Researcher: The surface this antibody Fv covers is a patch of helices and loops, part hydrophobic and part charged, on an ArsR family transcriptional regulator from Sphingomonadales.

The target sequence is: MASSAKTIRAKVLAVVASSGEAGVIGDDVANALDLHVTQVRSRLSELVAGKKVADSKKRRKGASGRSGCVWVLPEFAPADNDNDTQDGAA

The starting binder is: VH: QVQLVQSGAEVVKPGASVKVSCKASGYDIELFSMHWVRQAPGQGLEWIGSILPLVDSTNYAQKFQGRATLTVDTSISTAYMELSRLRSDDTAVYYCTRPDFTKSGKRAVWGKGTTVTVSS VL: DIVMTQTPLSLSVTPGQPASISCKSSQSLVDIFGDNYLSWYLQKPGQSPQSLIYKGSNRVSGVPDRFSGSGSGTDFTLKISRVEAEDVGVYYCGQTVGFTLTFGSGTKVEIK

Computed backbone of the complex, before any changes:
């Protein structure tokens, strides 16, 4: 397979999309794609900057025991506007 | 403000196809799934399918697999539902909706509906 | 496909009295974080559906507090503490797991 950043980014996005509202952490994506987690983090960072992946504001422990951000598609993420919701406001 | 504006009523003959449009404003149609729901006269709500342009994903209820086609033209912020080989029991109001999957509830929106009448 | 079973099919209520609607799903709708992907909708006569409750128990902004949702997993309830004339219509539950949206058969609420 051609292993460009664009190709890997598309695969990362597909894994996030398939996770639905439950979402995935970086370790899950790395395992699903048989990639090192550092490659996955780079692609997730790019997808977040492009607003194609969002932080669910939830955390989950990975296989390493470390807490990771649960990534989701934008439609499953909390609203960014304080008028809608915010942690501790509701 | 987020709005979904649907195309006007259609009267079509059995065996034909119909294509209903749904123009979204106030948000990026590429990033959120669009769902289609219909309601026959005197009946309940029936989900047809969904489309998420971001990942070219479509899902169809089993009943509509092979007859319904969902598309989105992101350049004009418009979703389409096409239903082929129409029968009289396809007479219904067809809605587009962007459900809210977040806790805020403020992002849910429904179109006003498009009446499709299948008449010989 | 997830099947949503809604009871009763119709409900005739004296104004000011409570109403209760049950919705059962063929599969659990709760995720590992405890969120239930079940919504309630009201369709008033001649109108498109409107959202009332999301994630099992959360009122949509602007919905009166006489509406409450409860339940988890497979069993959900919508309660109206005091039914008013404006509450007349058909109530639907709908599951929102993944990219699907499956509705119950509806409960018609009338004033007697």
């Amino acid at each position: 397979m051609a292993s460009s950043a664009k190709t890997i980014r598309a695969k990362v996005l597909a894994v996030v999309a398939s996770s639905g509202e439950a979402g995935v952490i970086g370790d899950d994506v790395a395992n699903a794609l048989d990639l090192h987690v550092t490659q996955v983090r780079s692609r997730l960072s790019e997808l977040v900057a492009g607003k194609k992946v969002a932080d669910s504001k939830k955390r989950r422990k990975g296989a390493s025991g470390r807490s990771g951000c649960v990534w989701v598609l934008p439609e499953f993420a909390p609203a960014d506007n304080d008028n809608d919701t915010q942690d501790g406001a509701a | 403000q987020v709005q979904l504006v649907q195309s006007g009523a259609e009267v079509v003959k059995p065996g034909a196809s119909v294509k209903v449009s749904c123009k979204a404003s106030g948000y990026d149609i590429e990033l959120f799934s669009m769902h289609w729901v219909r309601q026959a006269p005197g009946q309940g709500l029936e989900w047809i399918g969904s489309i998420l342009p971001l990942v070219d994903s479509t899902n169809y209820a089993q009943k509509f697999q092979g007859r319904a086609t969902l598309t989105v033209d992101t350049s004009i912020s418009t979703a389409y539902m096409e239903l082929s080989r129409l029968r009289s029991d396809d007479t219904a109001v067809y809605y587009c909706t962007r459900p809210d999957f977040t806790k805020s509830g403020k992002r849910a929106v429904w179109g006003k509906g498009t009446t499709v009448t299948v008449s010989s | 496909d997830i099947v949503m079973t809604q009871t009763p099919l119709s409900l005739s209520v004296t104004p000011g009295q409570p109403a209760s609607i049950s919705c059962k799903s063929s599969q659990s709708l709760v995720d590992i974080f405890g969120d239930n992907y079940l919504s309630w909708y009201l369709q008033k006569p001649g109108q498109s559906p409107q959202s009332l409750i999301y994630k099992g128990s959360n009122r949509v902004s602007g919905v009166p507090d006489r509406f409450s949702g409860s339940g988890s997993g497979t069993d959900f309830t919508l309660k109206i503490s005091r039914v008013e004339a404006e509450d007349v219509g058909v109530y639907y539950c709908g599951q929102t797991v993944g990219f699907t949206l499956t509705f119950g058969s509806g409960t018609k609420v009338e004033i007697k």

Modeller: Every structure and binding outcome here is computed rather than measured. HC and LC mark the binder's heavy and light chains, each numbered sequentially rather than by an antibody scheme. Each variant builds on the baseline, the best design so far.

Researcher: After HC L54T, LC D35N and LC G98F together, does binding go down?

Modeller: Yes, predicted binding drops. Originally, HC L54 rests against target L13 and K52, LC D35 forms a salt bridge with target K58, and LC G98 grazes target E21 and F76. The variant cannot be placed reliably, so no single mutation can be blamed. The starting design remains the baseline.

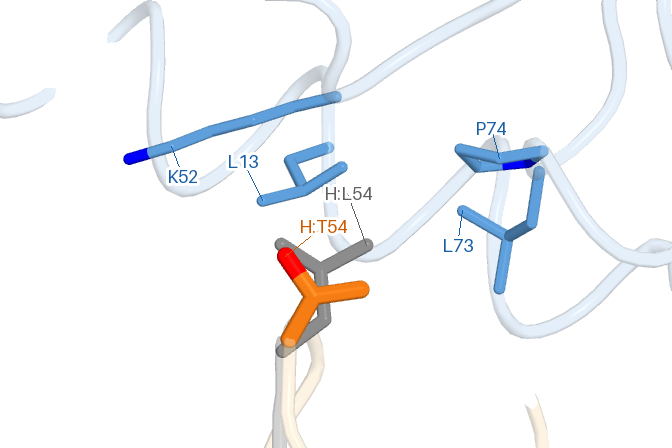
HC L54T overlaid on the earlier pose, with the old side chain gray, the new one orange, and target L13, K52, L73 and P74 blue. These views use one predicted model apiece and draw its polar contacts as dashes; the text counts only contacts that most of the models share.

Researcher: Say HC F101R goes in. Gain, loss or no real change?

Modeller: A predicted gain. Arginine keeps phenylalanine's packing against target E75 and F76 and adds a salt bridge to E75. That pairing probably outweighs the contact LC F99 loses with target L73 as the binder shifts. This becomes the baseline.

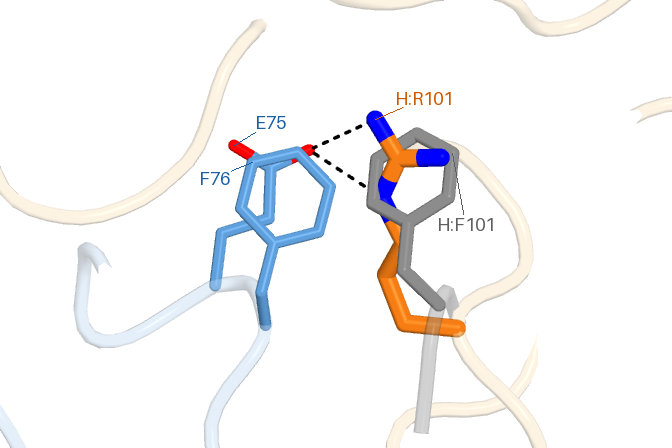
HC F101R beside target E75 and F76.

Researcher: What verdict would you give LC F33N?

Modeller: Favourable; modelled binding rises. Phenylalanine lies against target K58, whereas asparagine hydrogen-bonds to target R60 and the A22 backbone, suggesting this spot suits a small polar group. The pose adjusts, bringing LC D31, K55 and F99 against target A22, E21 and L73, respectively. The mutation is carried forward.

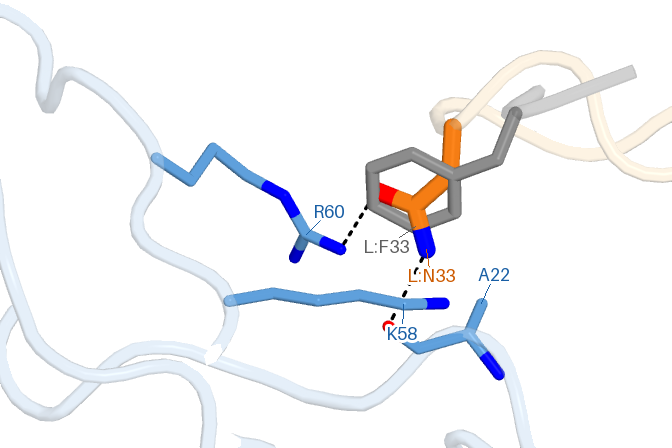
LC F33N with target A22, K58 and R60.

Researcher: Is LC N33L expected to keep, gain or lose binding?

Modeller: It is expected to lose binding. Leucine is similar in size but cannot make asparagine's side-chain hydrogen bonds, and only brushes target K58. The binder moves, and LC D31, I32 and Y37 lose contacts with target A22 or R60. Asparagine seems to anchor this loop, and it stays.

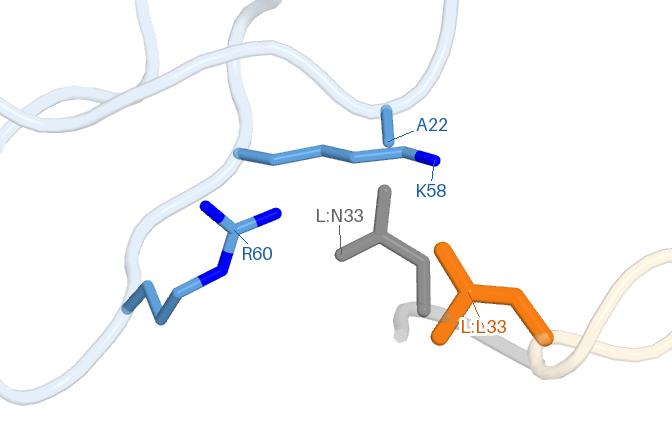
LC N33L with target A22, K58 and R60.

Researcher: Does binding fall after LC I32V?

Modeller: No, it stays about level in the prediction. Isoleucine leans on target R60, while the shorter valine skims R60 and A22 in a shifted pose. That packing appears to matter little. The baseline is unchanged.

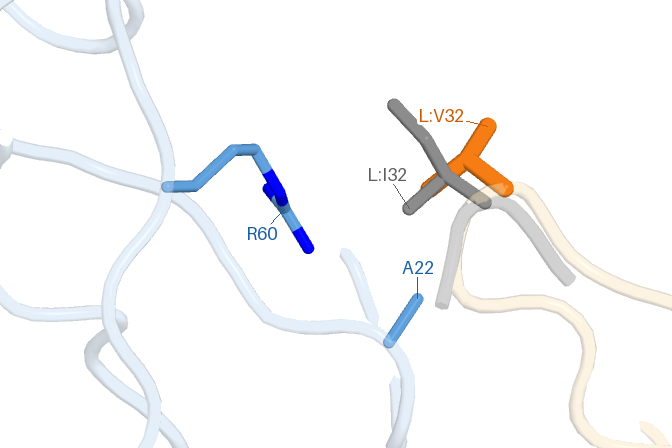
LC I32V near target A22 and R60.

Researcher: Suppose the binder carries HC T102D. Gain, loss or neither?

Modeller: No real change is predicted. Threonine hardly reaches target A77. Aspartate hydrogen-bonds to the target A79 backbone, and HC R101 gains a salt bridge with target E21. The cost of shedding water may offset these bonds. The mutation is not kept.

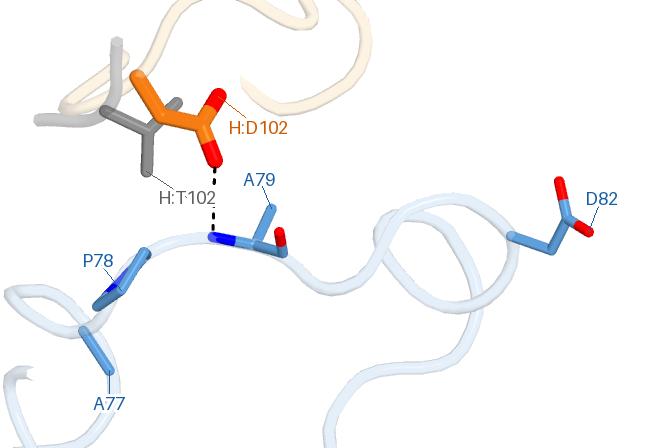
HC T102D near target A77, P78, A79 and D82.

Researcher: How would you judge HC F32N?

Modeller: Unfavourable; computed binding goes down. The ring sits against target E75, which asparagine scarcely meets, and the altered pose separates LC K55 from target E21. A broad packing surface seems useful here, so the baseline keeps phenylalanine.

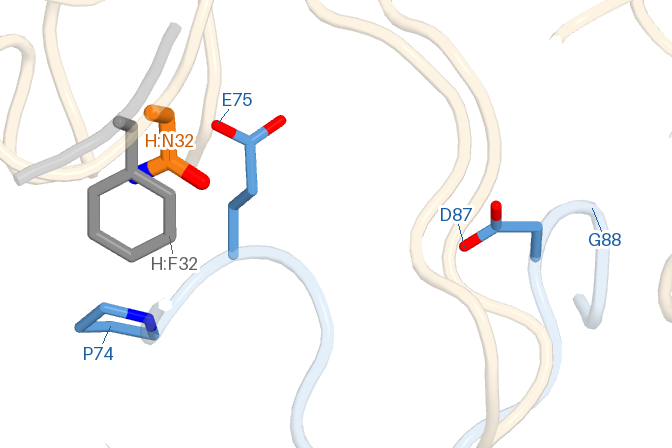
HC F32N with target P74, E75, D87 and G88.

Researcher: Would HC S104K, HC K106S and LC N33F together keep, gain or lose binding?

Modeller: They are expected to lose it. HC 104 switches from target D82 to A79, and HC 106 keeps only a faint touch on target D87. LC 33 returns to target K58, giving up its hydrogen bonds while its neighbours lose contacts too. Undoing that earlier gain is a plausible cause, though the HC mutations may contribute. None is kept.

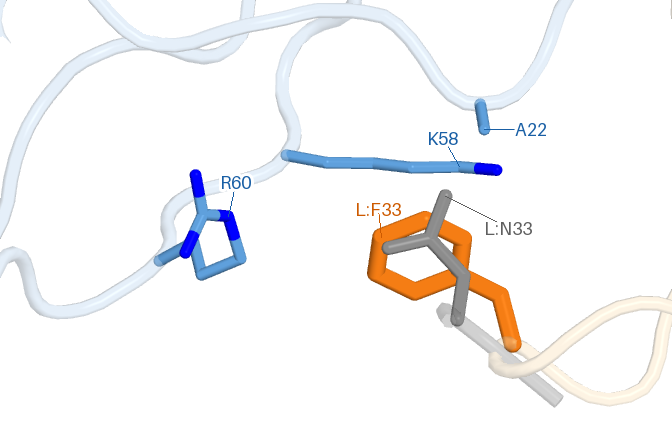
LC N33F with target A22, K58 and R60.

Researcher: With HC L52Y, does binding go down?

Modeller: Yes, predicted binding falls sharply. Leucine lightly touches target L73 and E75, and tyrosine presses against both. HC V55 gains contact with target L73, while LC F99 loses target E75. These contacts don't explain so large a drop, though the ring may crowd the site. The baseline stands.

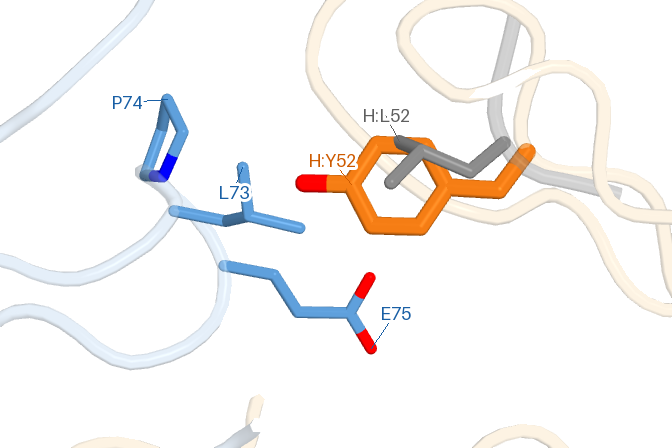
HC L52Y beside target L73, P74 and E75.

Researcher: Say HC P99R, D100R and K106Y go in together. Gain, loss or no real change?

Modeller: A computed gain. Neither HC P99 nor D100 has a steady target contact. Now HC R99 grazes target E75, and HC R100 hydrogen-bonds to the backbone of target P74 and A77 while lying against D84. HC 106 trades faint contacts with the target's tail for packing and a hydrogen bond with target E21.

In the shifted pose, HC R101 adds a backbone-to-backbone hydrogen bond with target E75 and meets A77 and P78, although LC K55 packs less against target E21. Arginines plausibly suit this acidic region, but the credit belongs to the set. All three join the baseline.

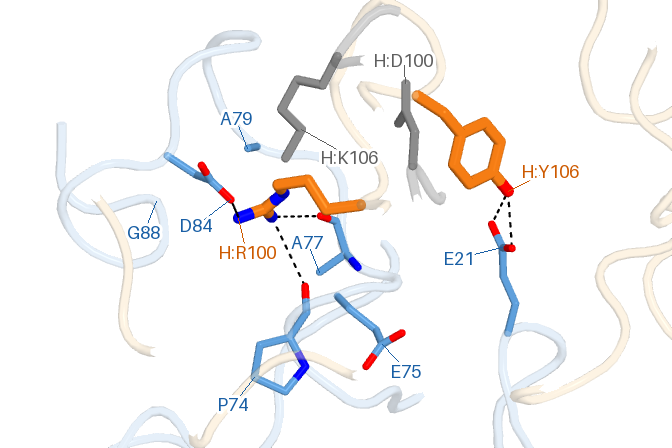
HC D100R and K106Y among target residues including E21, P74, A77 and D84.

Researcher: What is your verdict on HC S33Y?

Modeller: Strongly unfavourable; modelled binding drops steeply. Serine hydrogen-bonds to target E75 through both backbone and side chain. Tyrosine keeps the backbone bond but replaces the other with packing. LC F99 gains target S18, yet it and HC L54 lose target L73, and HC F32 loses target P74. The lost bond and extra bulk probably both hurt. Serine stays.

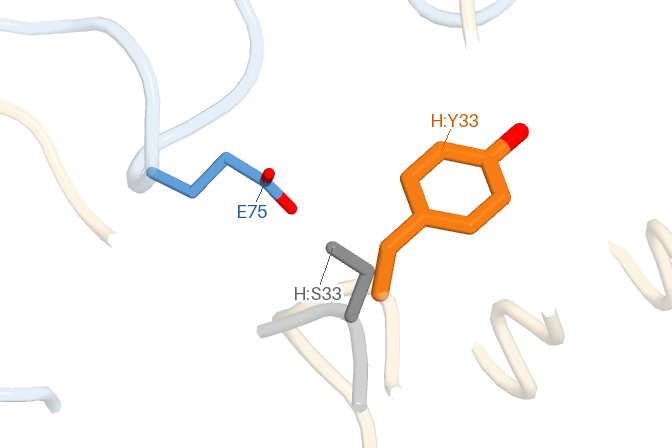
HC S33Y beside target E75.

Researcher: Should I expect HC K103Y to keep, gain or lose binding?

Modeller: Expect it to keep about the same binding. Lysine rests on target D80, whereas tyrosine only brushes target P78, A79 and D82, so the D80 contact looks dispensable. The baseline retains lysine.

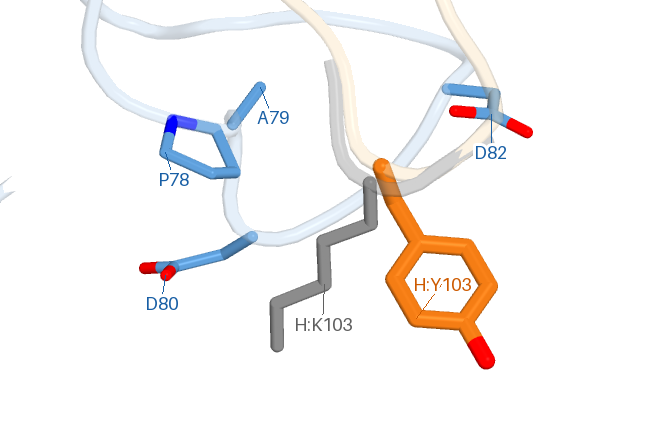
HC K103Y near target P78, A79, D80 and D82.

Researcher: After HC R100V, HC R101K and LC N33F, does binding decline?

Modeller: Yes, it is predicted to decline. HC V100 meets target Q86 but lacks arginine's bonds to the target backbone. With the binder repositioned, HC K101 bonds to the target A77 backbone and pairs with D84, leaving E75 and F76. LC F33 again forfeits asparagine's hydrogen bonds. A new salt bridge between HC R99 and target E21 apparently cannot compensate. The effects can't be separated, and the baseline holds.

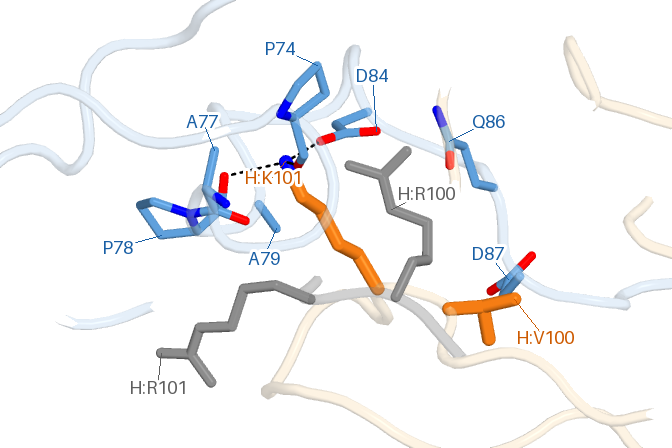
HC R100V and R101K, with the old binder overlaid on the new pose, near target P74, A77, P78, D84 and Q86.

Researcher: Suppose HC Y27Q is introduced. Gain, loss or neither?

Modeller: No real change in modelled binding. Tyrosine just reaches target D84, and glutamine has no lasting contact. Elsewhere, HC R99 gains contacts, HC F32 loses target P74, and HC R101 changes partners, perhaps balancing out. The mutation is not carried forward.

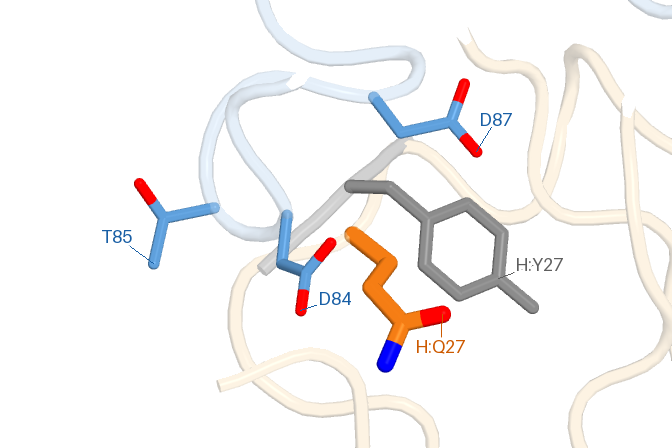
HC Y27Q near target D84, T85 and D87.

Researcher: How would you rate HC G26S, HC Y106K and LC D35W together?

Modeller: Unfavourable; predicted binding weakens. HC 26 loses its faint contacts with target D84 and Q86. HC 106 swaps packing and a hydrogen bond with target E21 for a salt bridge, while LC 35 swaps its salt bridge with target K58 for packing. HC R99 gains a salt bridge to target E75 as HC R101 loses its backbone bond there. No single cause is isolated, and none of these is kept.

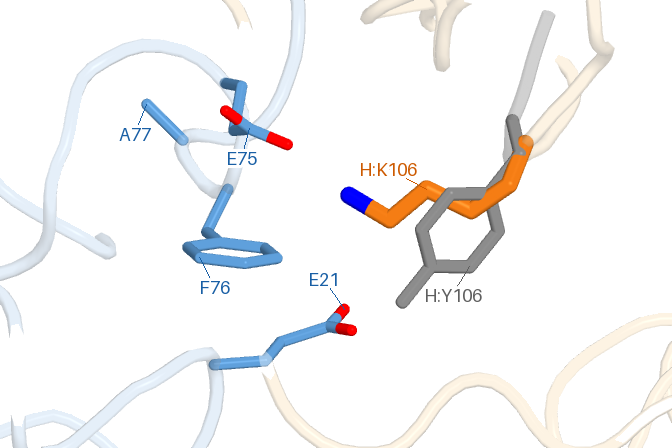
HC Y106K with target E21, E75, F76 and A77.

Researcher: Which design comes out best overall?

Modeller: The one carrying HC P99R, D100R, F101R and K106Y with LC F33N. Its predicted binding is far better than the starting design's, and its interface is modelled with confidence.

Its sequence is: VH: QVQLVQSGAEVVKPGASVKVSCKASGYDIELFSMHWVRQAPGQGLEWIGSILPLVDSTNYAQKFQGRATLTVDTSISTAYMELSRLRSDDTAVYYCTRRRRTKSGYRAVWGKGTTVTVSS VL: DIVMTQTPLSLSVTPGQPASISCKSSQSLVDINGDNYLSWYLQKPGQSPQSLIYKGSNRVSGVPDRFSGSGSGTDFTLKISRVEAEDVGVYYCGQTVGFTLTFGSGTKVEIK

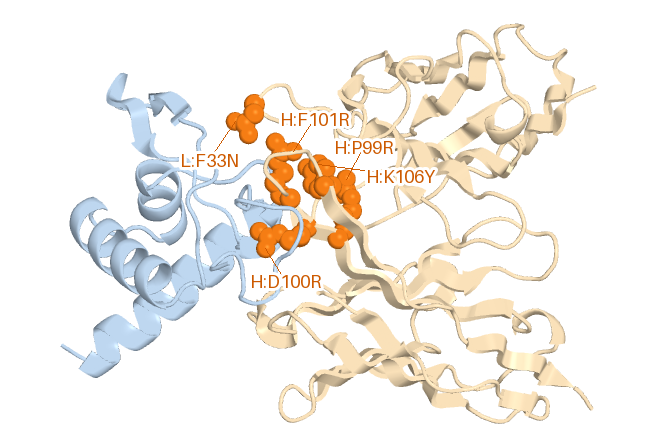
The whole final complex, with the target pale blue, the binder pale orange and side chains that differ from the start as orange spheres.

Researcher: So what does this target want from a binder?

Modeller: Around target E75, the predictions favour a small hydrogen-bonding serine at HC 33, an aromatic ring at HC 32 and arginine at HC 101. As a set, they favour arginines at HC 99 and 100 with tyrosine at HC 106, reaching the target's backbone, acidic tail and E21. At LC 33 they favour asparagine, which links target A22 and R60.

The best model also has hydrophobic HC L54, HC V55 and LC F99 covering target L13, A17, L73 and F76, and acidic LC D35 pairing with target K58, though no variant tests these alone. LC 32 and HC 27, 102 and 103 tolerate the mutations tried, without benefit.

The predictions argue against bulky tyrosine at HC 33 or 52, shrinking HC F32 to asparagine, and hydrophobic side chains at LC 33.